# Fitting a nanobody to a Vibrio DUF3024 protein

How do you grip a surface where flexible, positively charged side chains sit beside nonpolar ones? Charges need partners when they give up water, while nonpolar groups need a close fit. That is the problem posed by this site on a DUF3024 domain-containing protein from Vibrio.

Target sequence: MISELEWRRITKRAEELCHYRNESVPVAQGKACFDFGETHVVFSKAVFSVDSMHCSHMYDVAKLIFYKDKREWRLFVRRLSTNNEQPEWKPHTSTPRSQDPIQLIELIEKDKEECIWV

Starting nanobody: EVKLVESGGGLVQPGGSLRLSCAASGFTFSINEMGWYRQTPGKQRDLVADIDDDGNTYYGDSVKGRFTISRDNTKNTVYLQMNSLKPEDTAVYYCAAENYNRFGEAYWGQGTQVTVSS

The predicted pose of the binder on its target:
Amino acid sequence: MISELEWRRITKRAEELCHYRNESVPVAQGKACFDFGETHVVFSKAVFSVDSMHCSHMYDVAKLIFYKDKREWRLFVRRLSTNNEQPEWKPHTSTPRSQDPIQLIELIEKDKEECIWV
Amino acid sequence: EVKLVESGGGLVQPGGSLRLSCAASGFTFSINEMGWYRQTPGKQRDLVADIDDDGNTYYGDSVKGRFTISRDNTKNTVYLQMNSLKPEDTAVYYCAAENYNRFGEAYWGQGTQVTVSS
Repeated sequence: MISELEWRRITKRAEELCHYRNESVPVAQGKACFDFGETHVVFSKAVFSVDSMHCSHMYDVAKLIFYKDKREWRLFVRRLSTNNEQPEWKPHTSTPRSQDPIQLIELIEKDKEECIWV
Repeated sequence: EVKLVESGGGLVQPGGSLRLSCAASGFTFSINEMGWYRQTPGKQRDLVADIDDDGNTYYGDSVKGRFTISRDNTKNTVYLQMNSLKPEDTAVYYCAAENYNRFGEAYWGQGTQVTVSS
């Protein structure tokens, strides 16, 4: 079970990630946002229509999933396939898991391999 | 109906070896990761080893160098070669399988007992 205190830390860090990214990246490349549930955090790009008033669609770019049976967090990123219209998910190559979800959020923010926010 | 069937457990003297096998059947979706976990009475289930469909492996610290996980993707079967067994390795060993599109869901076998004692 993820404690209320830990969830506050997680959501605060996710809010900071989205805030800082949206200040530094043009709106035309999509706005960073996140959502979460009982055992997961999902980061997305919001792509805006030509009028820039409404989000035309959302693309999930990263998922943090808590596996309670394994007592660990897993980081999944999207893989684009030219043979398939639907992207598939894969573990992050260098850091697929951690006991500390904040470490994974920092990795998503830095995106050193340029494989998340593409 | 999905099914994981473990075999190869038993009684062995310290310093001995065992080879566990787990065959997966009844899955209508691909199995991206298979692995072994172990549990002693009154304790939580702990990672022993896992392996993905690309052959990447991950080991628990207490078994590195002594245990080797391998996988036959054509048979959806995972193996655990356990060498230099110690009394501390005594546990029920569970096979696990997961699909990366079914996040947070792990499928478990019934377990096989491994006992290391003189």

All structures and binding effects here are computed, and none has been checked by experiment. Numbering is sequential along each chain, without an antibody scheme, and residues belong to the nanobody unless marked as the target's. Each mutant is built from and compared with the current lead, initially the starting nanobody.

1. What does E33D do in CDR1, the first binding loop? Result: a large predicted loss. E33 forms salt bridges with target K70, R74 and R97, whereas the mutant has no reliable modeled placement. Aspartate keeps the charge but is one carbon shorter, suggesting that reach matters.

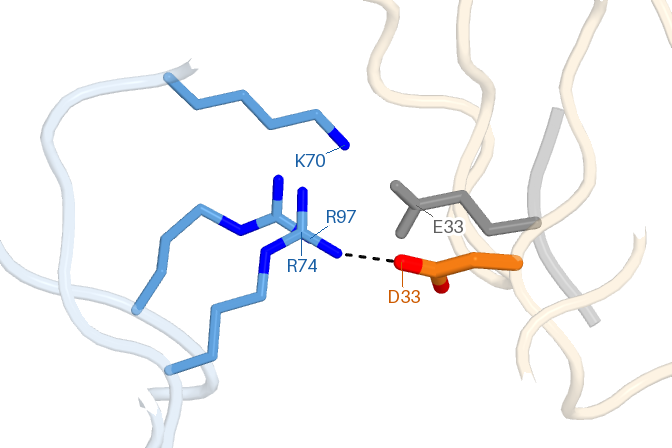
E33D beside target K70, R74 and R97, with the old side chain gray, the new one orange and target residues blue. In every panel, a dashed line is a polar contact in that particular model; only those that persist from model to model count as bonds in the text.

2. How does E98W fare in CDR3? Result: it is expected to hurt badly. E98 packs against and hydrogen-bonds to target Y67, and pairs with target K70 and R74. Tryptophan cannot supply those salt bridges, which may explain why no convincing complex emerges.

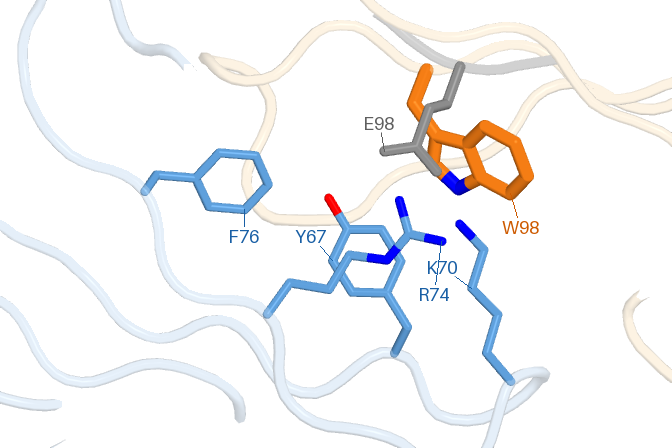
E98W with target Y67, K70, R74 and F76.

3. What about D50E with Y58F in CDR2? Result: essentially no predicted change, so neither is kept. D50 pairs with target R97; E50 also reaches target K70 and R74 but approaches negatively charged target E72, perhaps canceling the benefit. Either ring at 58 rests against target R97.

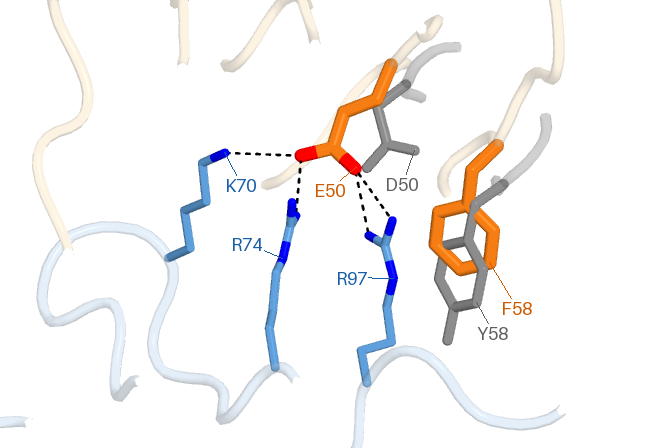
D50E and Y58F with target K70, R74 and R97.

4. What follows from Y100N in CDR3? Result: the mutant underperforms sharply in silico. Y100 lies against target F76 and P91. Small, polar asparagine probably cannot replace that broad surface, and the binding geometry becomes uncertain.

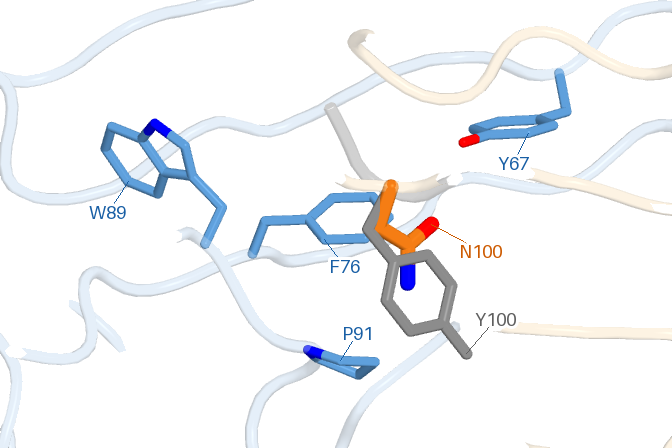
Y100N laid onto the current lead's pose, with target Y67, F76, W89 and P91.

5. And Y100I at the same position? Result: another large predicted loss, with no dependable pose. Isoleucine is hydrophobic but branched, so target F76 and P91 may need a flat ring rather than just a greasy partner.

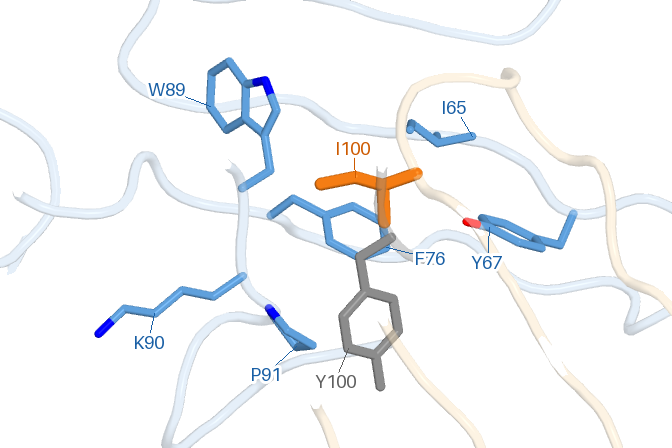
Y100I with target residues including F76, W89 and P91.

6. What if E33F accompanies Y100I? Result: the pair is predicted to destabilize the complex severely. It removes both the CDR1 salt bridges and the tyrosine ring, and new contacts cannot be assigned. Y100I alone is already costly, leaving E33F's share unknown.

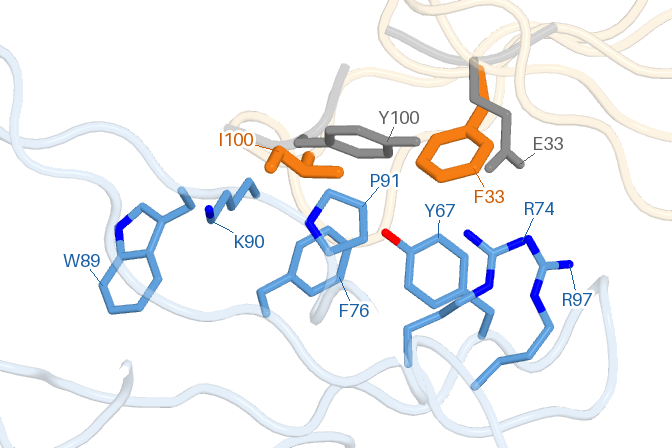
E33F and Y100I laid onto the current lead's pose, near target R74, F76, P91 and R97.

7. How does Y100I combine with G104Y in CDR3? Result: this is expected to hurt greatly. G104 only grazes target I65 and Y67, and the mutant cannot be placed reliably. A tyrosine at 104 apparently cannot stand in for the one at 100.

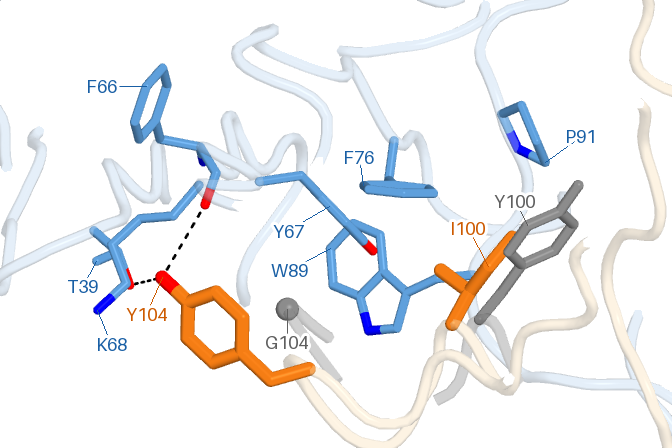
Y100I and G104Y near target Y67, F76, W89 and P91.

8. What happens with D50G in CDR2 and F103N in CDR3? Result: a predicted loss. The swaps remove the acid paired with target R97 and the ring resting on target I65, leaving the pose unclear. Either could be responsible.

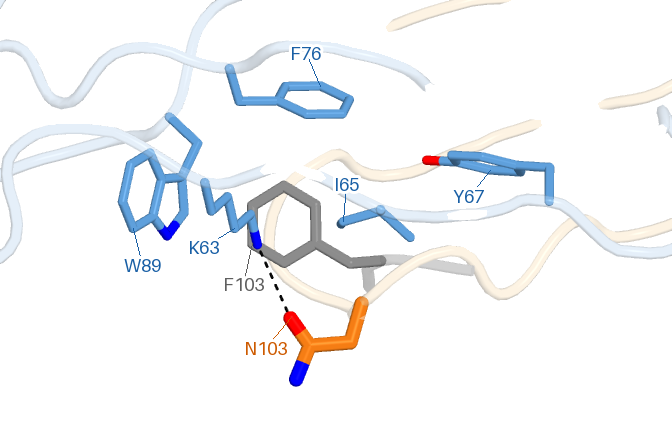
F103N with target K63, I65, Y67, F76 and W89.

9. What does Y58V do in CDR2? Result: a near tie in silico, and Y58 stays. Valine gives up contact with target R97. Elsewhere, Y100 gains packing against target P87 while R45 loses its backbone hydrogen bond to target R71. The ring at 58 seems dispensable.

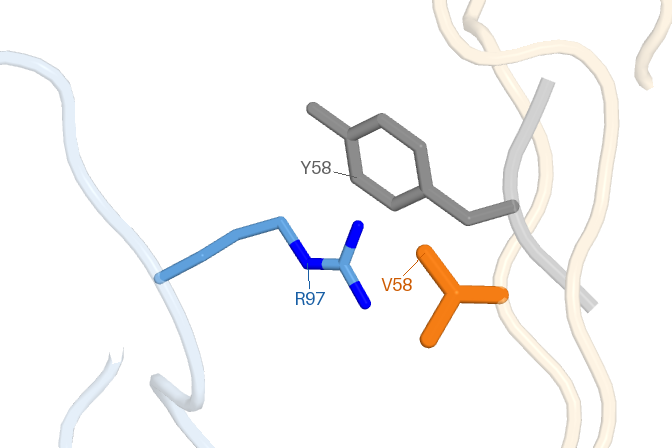
Y58V with target R97.

10. How does Y100E fare in CDR3? Result: it underperforms by a wide margin in silico, with no trustworthy placement. Although the site is rich in positive charge, Y100 faces nonpolar target F76 and P91, probably poor company for an acid.

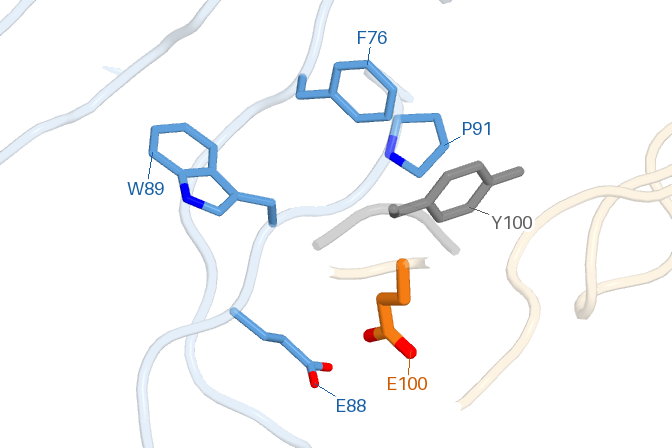
Y100E with target F76, E88, W89 and P91.

11. What about E98H in the same loop? Result: it is expected to hurt. The mutant's contacts are uncertain, but mostly neutral histidine, like tryptophan, lacks the negative charge that pairs with target K70 and R74.

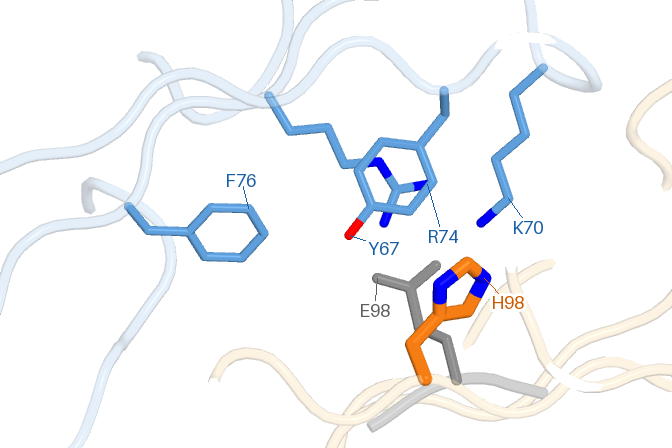
E98H with target Y67, K70, R74 and F76.

12. What follows from F103L in CDR3? Result: a predicted gain, making this mutant the current lead. Phenylalanine packs against target I65, while leucine also meets target F76 and W89. Y100 and N101 now settle against target P87 too. The smaller, branched side chain may nest better in this nonpolar patch.

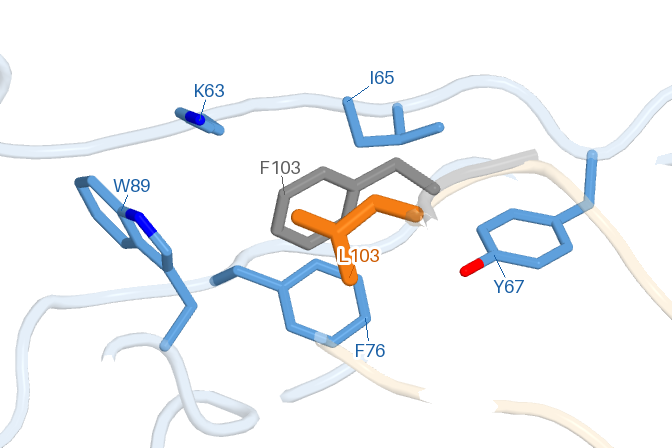
F103L with target K63, I65, Y67, F76 and W89.

13. What if T57A in CDR2 joins L103D in CDR3? Result: the pair is predicted to destabilize the complex. Position 57 makes no lasting contact either way, while D103 merely brushes target K63 and I65. N101 shifts from target P87 to target W89. Losing leucine's packing is the likelier cause, though neither swap is isolated.

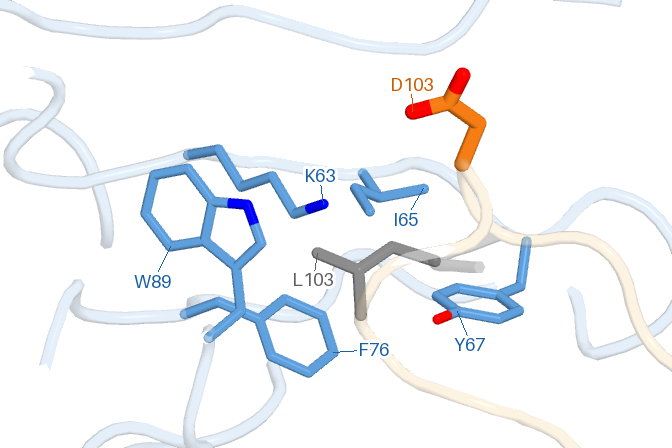
L103D with target K63, I65, Y67, F76 and W89.

14. How do N101V and R102S fare together in CDR3? Result: they are expected to help, and both enter the current lead. The contacts do not explain why: neither new residue steadily touches the target, and positions 100 and 101 lose packing against target P87. Removing a positive charge near a basic surface is one possibility.

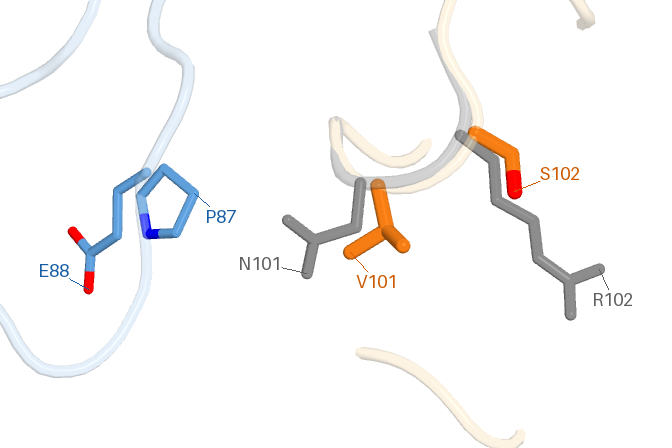
N101V and R102S with target P87 and E88.

15. What does A106S do late in CDR3? Result: it outperforms the current lead in silico and replaces it. Alanine skims target K70, and serine only lightly touches target Y67 and K70. The benefit may be indirect: target R74 gains a hydrogen bond from Y37 and a salt bridge from D50, although E98 loses packing against target Y67.

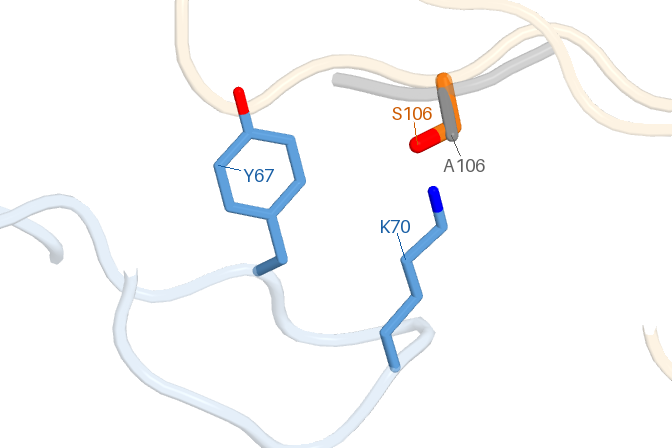
A106S with target Y67 and K70.

16. What about N32S in CDR1 with S106T in CDR3? Result: a large predicted loss. Position 32 loses its faint contact with target P87, while T106 presses against target K70. Threonine's extra methyl group might disturb that lysine, but packing increases elsewhere and the contacts offer no clear explanation.

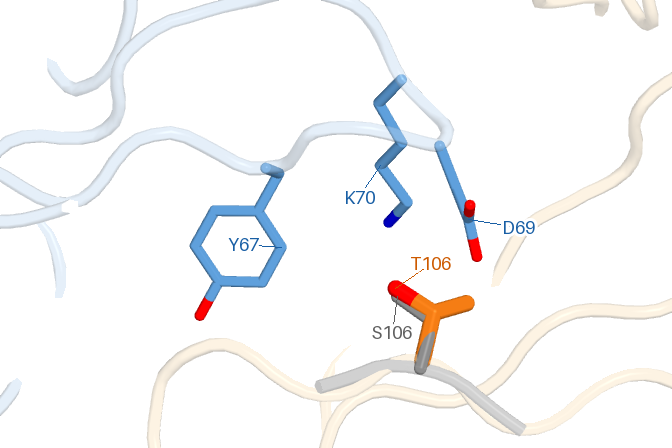
S106T with target Y67, D69 and K70.

17. And N32S with N99D in CDR3? Result: the mutant underperforms in silico. S32 again lacks the light touch on target P87, and position 99 has no steady partner before or after. Altered loop shape is conceivable, but N32S never appears alone, so its role remains open.

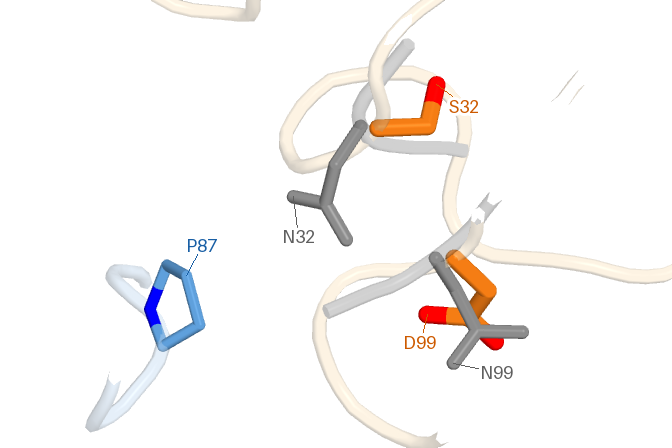
N32S and N99D with target P87.

18. How does E33Y in CDR1 combine with D53E in CDR2? Result: the pair is expected to hurt. Y33 trades salbridging to target R74 and R97 for packing against target R74, F76 and P91. Previously unengaged position 53 pairs with target R79, while Y100 loses target P91 and L103 loses target I65. The new contacts apparently do not repay those lost.

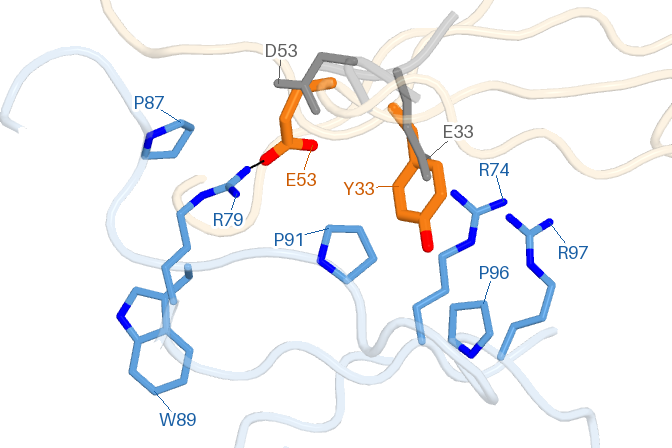
E33Y and D53E near target R74, R79, P91 and R97.

19. What does D53W do in CDR2? Result: a predicted loss. Where aspartate has no steady partner, tryptophan lies against target E85, Q86 and P87. However, Y100 leaves target P91 and L103 leaves target I65 and F76, suggesting that the bulky ring shifts CDR3 off its patch.

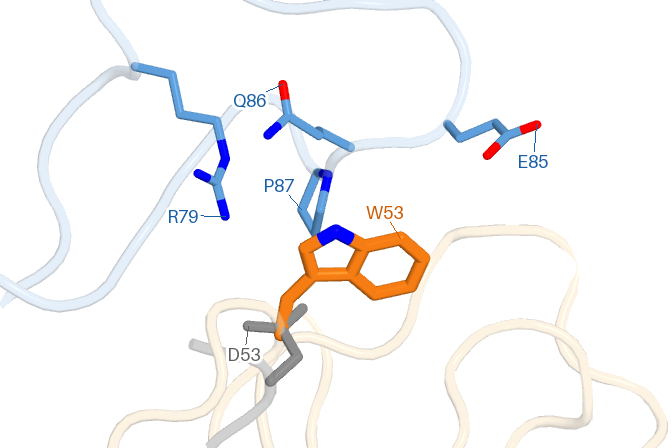
D53W with target R79, E85, Q86 and P87.

The best design overall is mutant 15, carrying F103L, N101V, R102S and A106S. It far outperforms the start in silico, with moderate confidence in its predicted interface.

Final nanobody: EVKLVESGGGLVQPGGSLRLSCAASGFTFSINEMGWYRQTPGKQRDLVADIDDDGNTYYGDSVKGRFTISRDNTKNTVYLQMNSLKPEDTAVYYCAAENYVSLGESYWGQGTQVTVSS

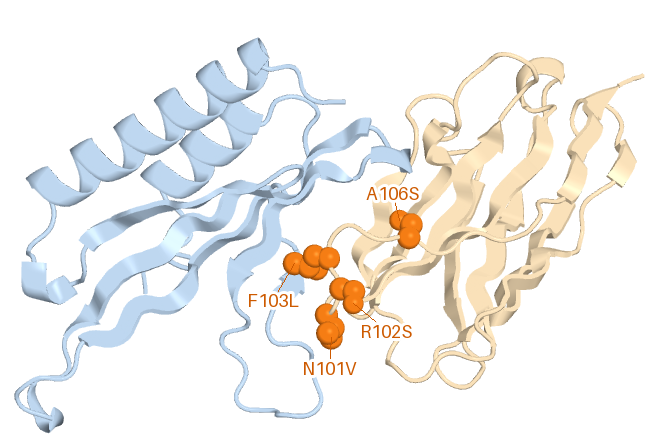
The final complex, with the target pale blue, the nanobody pale orange and side chains that differ from the start as orange spheres.

What does this target want from a binder? The predictions favor acids facing its basic cluster: E33 and D50 against target R74 and R97, and E98 against target K70. Glutamate is preferred to every replacement tried at 33 and 98. The framework contributes too, with Y37 meeting target K70 and R74, Q44, R45 and D46 holding target R71, and W108 meeting target D69 and K70.

On the nonpolar patch, the predictions favor tyrosine at 100 against target F76 and P91, and leucine at 103 against target I65 and F76. They also favor a small serine at 106 and the V101 and S102 pair, while position 58 looks tolerant. They argue against shortening E33, removing the central acids, replacing the ring at 100, putting polar groups at 103, or adding bulk at 53 at the expense of CDR3's packing.